Scientist: A glutamate on a beta strand, with an isoleucine two positions away and a helix nearby, marks our site on a bacterial HicB-like antitoxin domain-containing protein. The binder is a nanobody.

The target is: MGKTRAYKVIFEPAEEGGYTVYVPSLPGCISEGDTYEEALANVKEAIKGWIEVSEQFGDEIPQSDVIVDVVEISLSDEQTA

The starting nanobody is: QVQLVESGGGLVQPGGRLRLSCAASGFGFGIITMQWYRQSPGTERELVAAIAIRRGIQDYGDSVKGRFTISRDNAKTTVYLEMNSLKPEDTATYYCSAFNRGAFYWGRGTQVTVSS

Colleague: That glutamate is the target's E32, numbering each chain sequentially rather than by an antibody scheme. All structures and effects on binding here are computed predictions, with no experimental test behind them.

Scientist: The first round pairs D59A in the binder's CDR2 with F99G in CDR3. What happens?

Colleague: It underperforms the starting design in silico. Binder D59 originally hydrogen-bonds to the backbone of target G28, while F99 rests against N42 and E45 on the target helix. Both edits strip away those side chains, but the variant has no reliable pose and neither can be blamed alone.

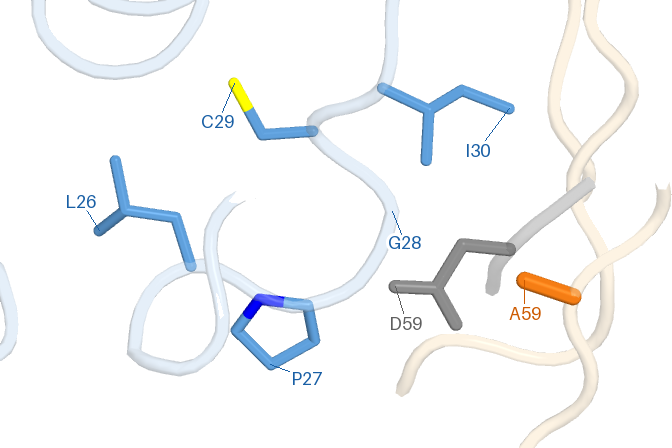
D59A is shown with the old side chain in gray, the new in orange, and target residues including P27, G28 and I30 in blue. Throughout, dashed lines are the polar contacts of just the one model drawn; the discussion ignores those that don't recur across predictions.

Scientist: What about R55G in CDR2?

Colleague: It is inferior by the score, so the start remains the current lead. R55 forms salt bridges with target E32 and D34, hydrogen-bonds to the backbones of G17 and G33, and leans on T20. The variant's placement is uncertain, but glycine probably leaves that patch uncovered and loosens the loop.

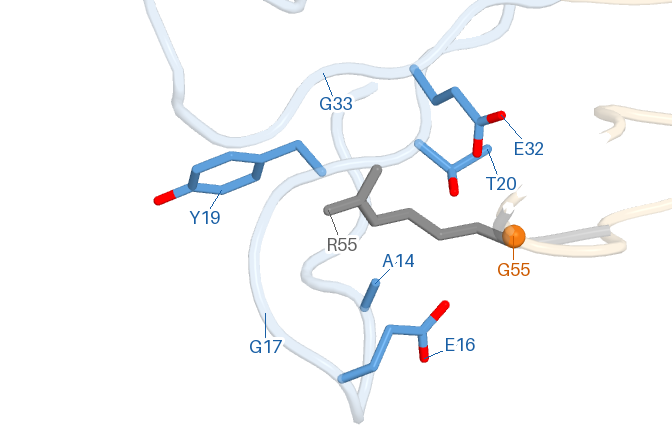
R55G is shown near target G17, T20, E32 and G33.

Scientist: And R54K with I57G, in the same loop?

Colleague: The pair outperforms the start in silico and becomes the current lead. Lysine preserves arginine's salt bridge to target D34 and the backbone hydrogen bond to E32. I57 lies against target T20 and I30, whereas glycine only grazes them and Y22, and binder R55 loses T20 too. These contacts don't explain the gain.

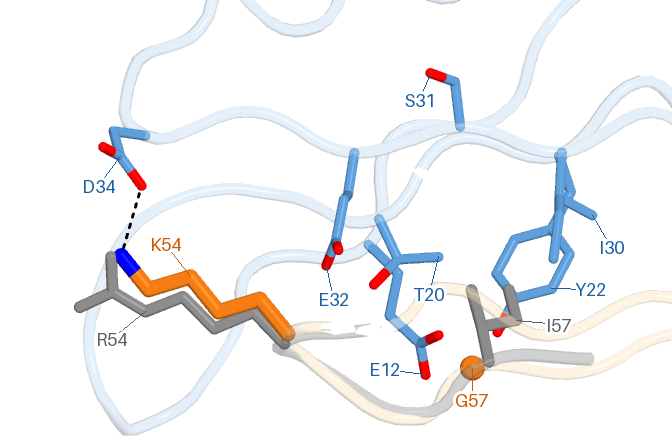
I57G and R54K are shown with target T20, Y22, I30, E32 and D34.

Scientist: How does that design take A52K in CDR2 with F99L?

Colleague: It underperforms by a wide margin in silico. In the current lead, A52 sits against target E32, and F99 against E45 and A46. No dependable pose emerges for the variant. Lysine may be too long for that spot despite its complementary charge, though this round doesn't isolate it.

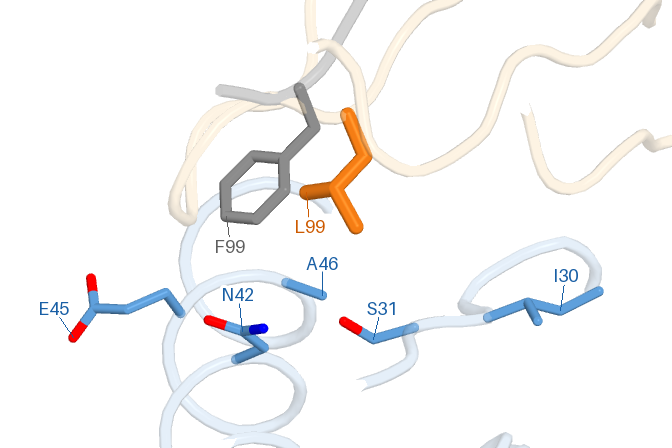
F99L is shown with target N42, E45 and A46.

Scientist: What do A50P and R55G do together in CDR2?

Colleague: The result is far inferior by the score. A50 touches target G28 and I30, and proline could distort the binder's backbone there. Glycine again removes the side chain that reaches target A14, E32 and D34. The new contacts can't be assigned with confidence.

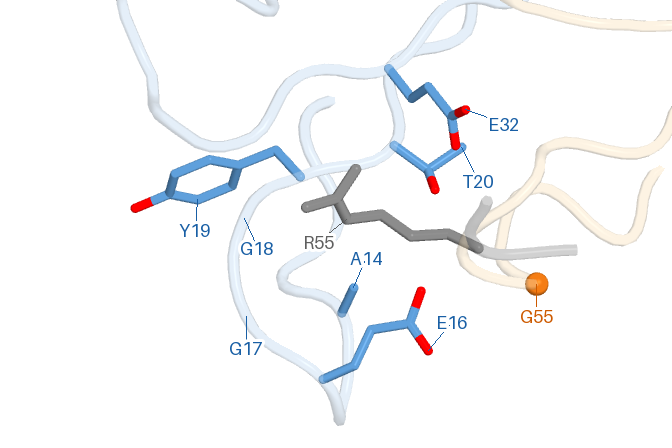
R55G is shown with target A14, G18, Y19 and E32.

Scientist: What about T33D in CDR1?

Colleague: That edit underperforms the current lead in silico. Threonine nestles against target I30, while aspartate only brushes I30 and S31. A charged group seems a poor partner for that hydrophobic side chain.

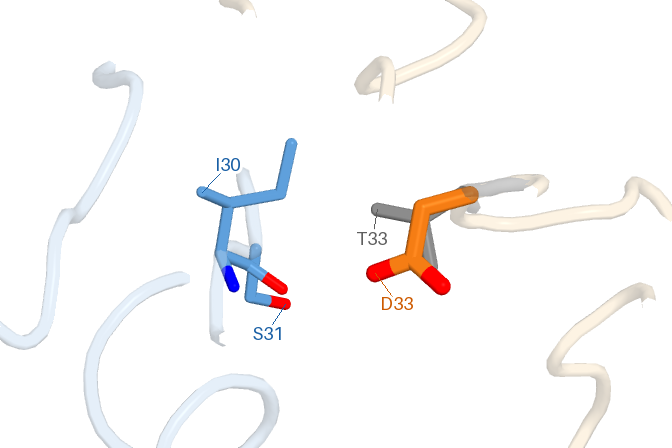
T33D is shown beside target I30 and S31.

Scientist: And A52L by itself?

Colleague: By the score, it is inferior. Leucine extends alanine's contact with target E32 to T20, I30 and S31, but binder I53 loses its backbone hydrogen bond to E32. Binder R55 also trades target A14 and G18 for T20 and a salt bridge with E16. The extra bulk probably nudges CDR2 out of position, so touching more of the target need not help.

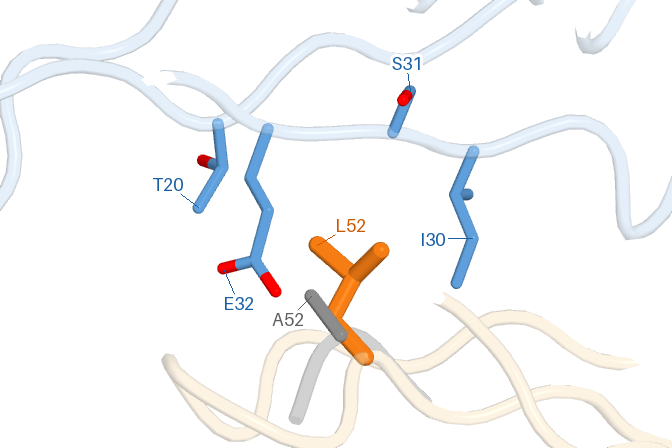
A52L is shown with target T20, I30, S31 and E32.

Scientist: How do F99L and F104Y fare in CDR3?

Colleague: They roughly tie with the current lead in silico and aren't kept. Leucine holds on to target A46 but lets go of E45, while tyrosine adds V53 to the existing G49 contact. The changes along the helix may cancel, or each may matter little.

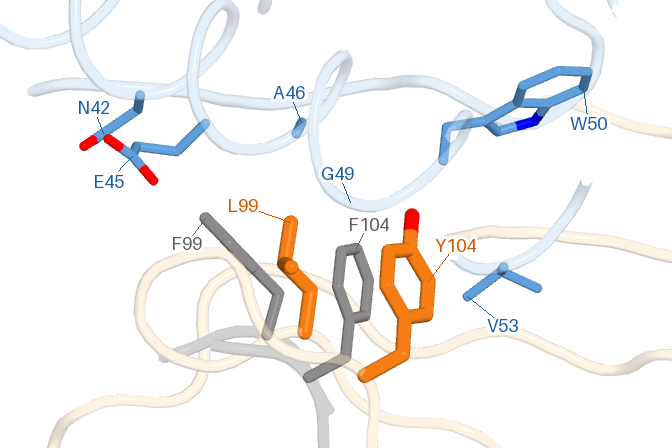
F104Y and F99L are shown with target E45, A46, G49 and V53.

Scientist: What comes of I53D with R55V in CDR2?

Colleague: That pair heavily underperforms in silico. D53 keeps the backbone hydrogen bond to target E32 but brings a negative charge close to it. Valine retains only target A14 from arginine's network. Binder A50 and A52 lose their contacts, although T33 and Q35 gain hydrogen bonds to the target backbone. Repulsion and lost coverage are both plausible causes.

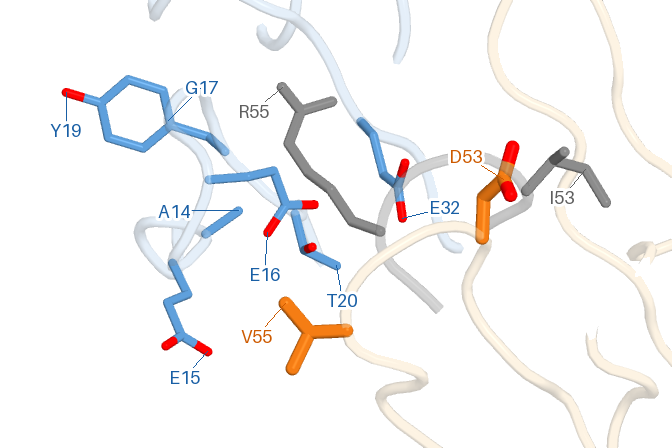
R55V and I53D are shown with target A14, G17, T20 and E32.

Scientist: And A52I with R55S?

Colleague: It is far inferior by the score. A branched side chain replaces the alanine against target E32, and serine is too short for arginine's span from target A14 to D34. With no trustworthy pose, crowding at 52 and a gap at 55 remain inferences, though both fit the single edits.

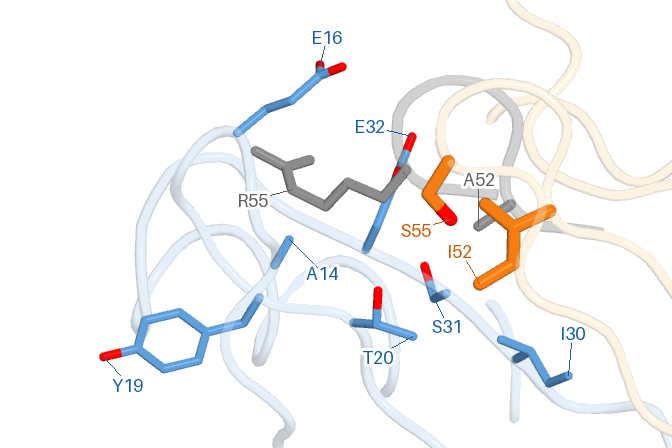
R55S and A52I are shown with target A14, T20, I30 and E32.

Scientist: What about T33I in CDR1 with I51W in CDR2?

Colleague: In silico, it underperforms by a lot. Isoleucine keeps target I30 and adds S31, while position 51 hardly reaches I30 with either side chain. Binder Q35 gains a hydrogen bond to target G28, and binder F104 reaches W50, but the I53 backbone bond to target E32 disappears again. Added bulk may be displacing CDR2, through either edit.

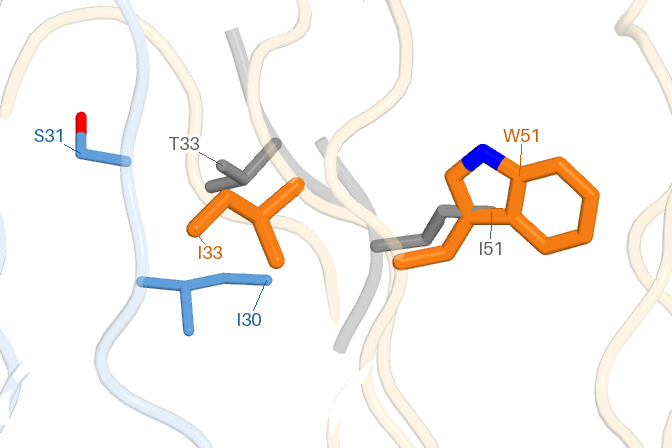
T33I and I51W are shown with target I30 and S31.

Scientist: How does the binder respond to D59Q?

Colleague: It is superior by the score and becomes the current lead. Glutamine keeps the hydrogen bond to the backbone of target G28 and shifts its packing from G28 to I30. A longer, neutral side chain plausibly suits that nonpolar neighbor. In the framework, Y37 gains a hydrogen bond to target P27, and R45 a salt bridge to the target's own D59. Against that, binder E44 nears the like-charged target E60, and binder A50 loses G28.

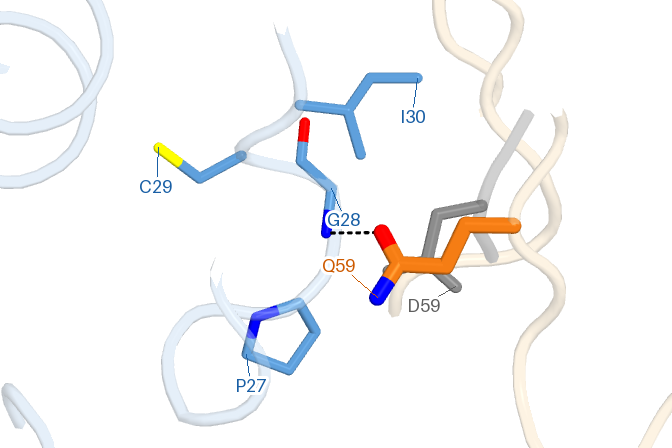
D59Q is shown with target P27, G28, C29 and I30.

Scientist: What about G57M with F99E?

Colleague: This design outperforms the current lead in silico and replaces it. Where glycine scarcely makes contact, methionine lies across target T20, V21, Y22 and I30, a largely hydrophobic strand surface that should suit its flexible chain. E99 gives up phenylalanine's hold on target E45 and A46, merely skimming I30 and A46. Binder R55 swaps Y19 for T20, E44 moves away from target E60, and Y37 loses its hydrogen bond. Methionine is a tempting explanation, but the edits aren't separated.

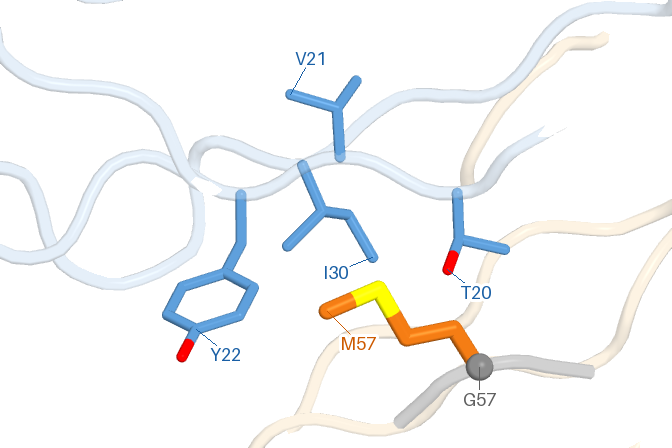
G57M is shown with target T20, V21, Y22 and I30.

Scientist: And R55F?

Colleague: It is about level by the score, so arginine stays. Phenylalanine loses the salt bridges and the hydrogen bonds to target G17 and G33. It still covers A14, G18, T20 and E32, adds E16, and keeps the backbone bond to E32. That suggests a large side chain covering this patch can do without the positive charge.

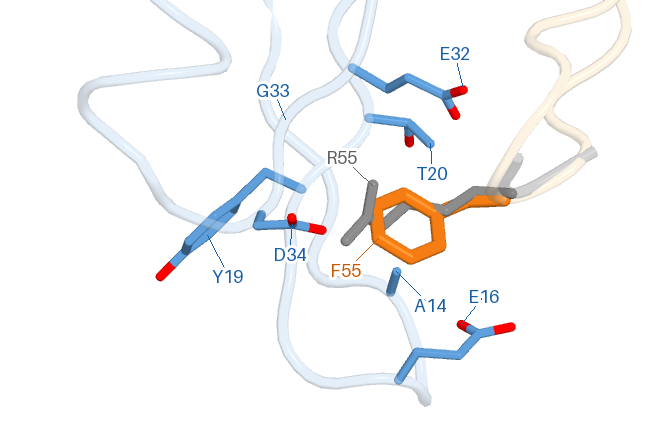
R55F is shown with target A14, E16, T20, E32 and D34.

Scientist: What happens with E99M and F104Y?

Colleague: The pair underperforms in silico. Methionine makes firmer contact with target A46, and tyrosine adds A46 to phenylalanine's G49, W50 and V53. Binder Y37 regains its bond to target P27, while M57 loses target V21. The contacts offer no clear reason for the decline.

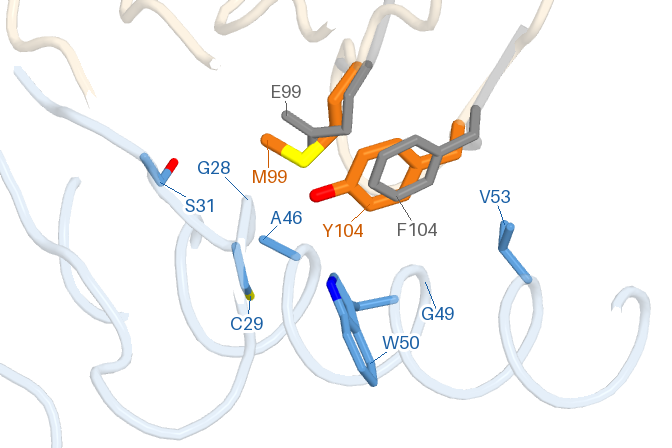
F104Y and E99M are shown with target A46, G49, W50 and V53.

Scientist: How about T33S with F104S?

Colleague: That combination is inferior by the score. S33 stays against target I30 and adds a hydrogen bond to its backbone, but S104 leaves W50 and V53 and only grazes G49. Binder I32 and Q35 gain contacts, while M57 loses target V21 and Q59 loses I30. Removing the aromatic ring from the helix is a likely cost, though it isn't tested alone.

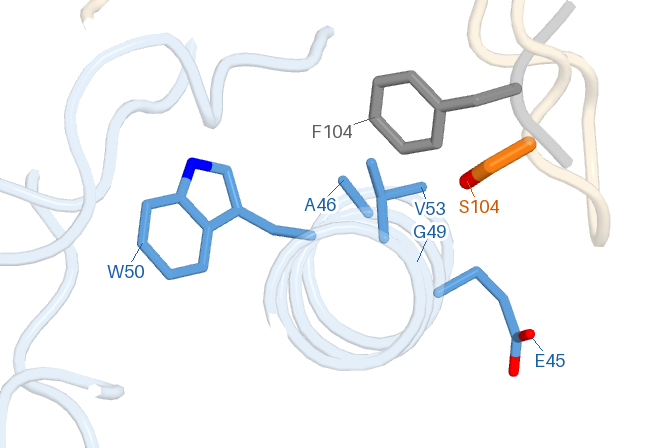
F104S is shown with target G49, W50 and V53.

Scientist: And G102W in CDR3?

Colleague: It underperforms sharply in silico. Glycine lightly touches target E45, A46 and G49, whereas tryptophan finds no consistent contact. The loop may need glycine's small size or backbone freedom beside the helix.

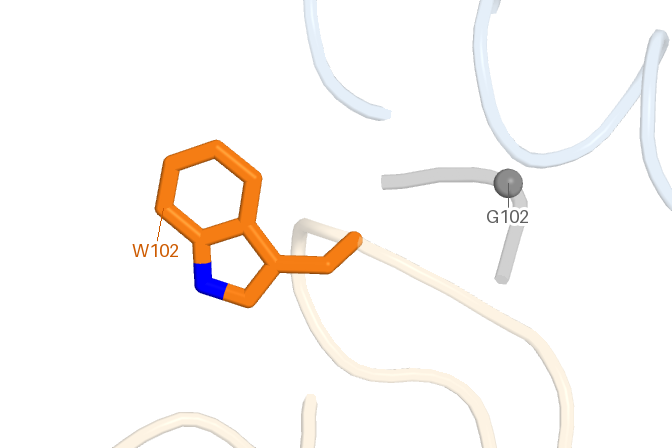
G102W is shown with the old binder laid onto the new pose and no target residue close enough to draw.

Scientist: Which design comes out best overall?

Colleague: The one from the G57M and F99E round, which is far superior to the start by the score and has a confidently predicted interface. Its net edits are R54K, I57M, D59Q and F99E.

Its sequence is: QVQLVESGGGLVQPGGRLRLSCAASGFGFGIITMQWYRQSPGTERELVAAIAIKRGMQQYGDSVKGRFTISRDNAKTTVYLEMNSLKPEDTATYYCSAENRGAFYWGRGTQVTVSS

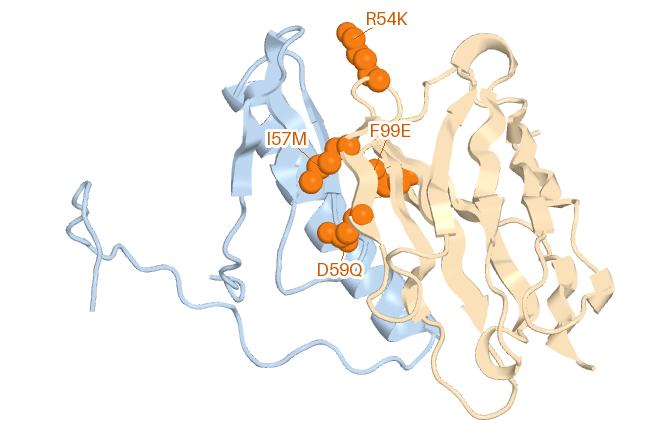
The final complex is shown with the target in pale blue, the binder in pale orange, and side chains that differ from the start as orange spheres.

Scientist: So what does this target want from a binder?

Colleague: The predictions favor a CDR2 seated closely on the target's strands, with backbone hydrogen bonds from binder positions 53 and 54 to target E32. That goes with a small alanine at 52, a positive residue at 54 facing target D34, and a large side chain at 55, either arginine or phenylalanine.

Around target I30, they favor threonine at binder 33, glutamine at 59 reaching the G28 backbone, and methionine at 57, tested together with glutamate at 99. On the helix, the best model lays binder F104 over target G49, W50 and V53 and keeps glycine at 102, while framework R45 and W106 meet target F57.

They disfavor bulk at binder 52 or 102, a small residue at 55, and aspartate at 33. On the weaker evidence of paired edits, they also argue against an acid at 53 beside target E32 and against losing the ring at 104.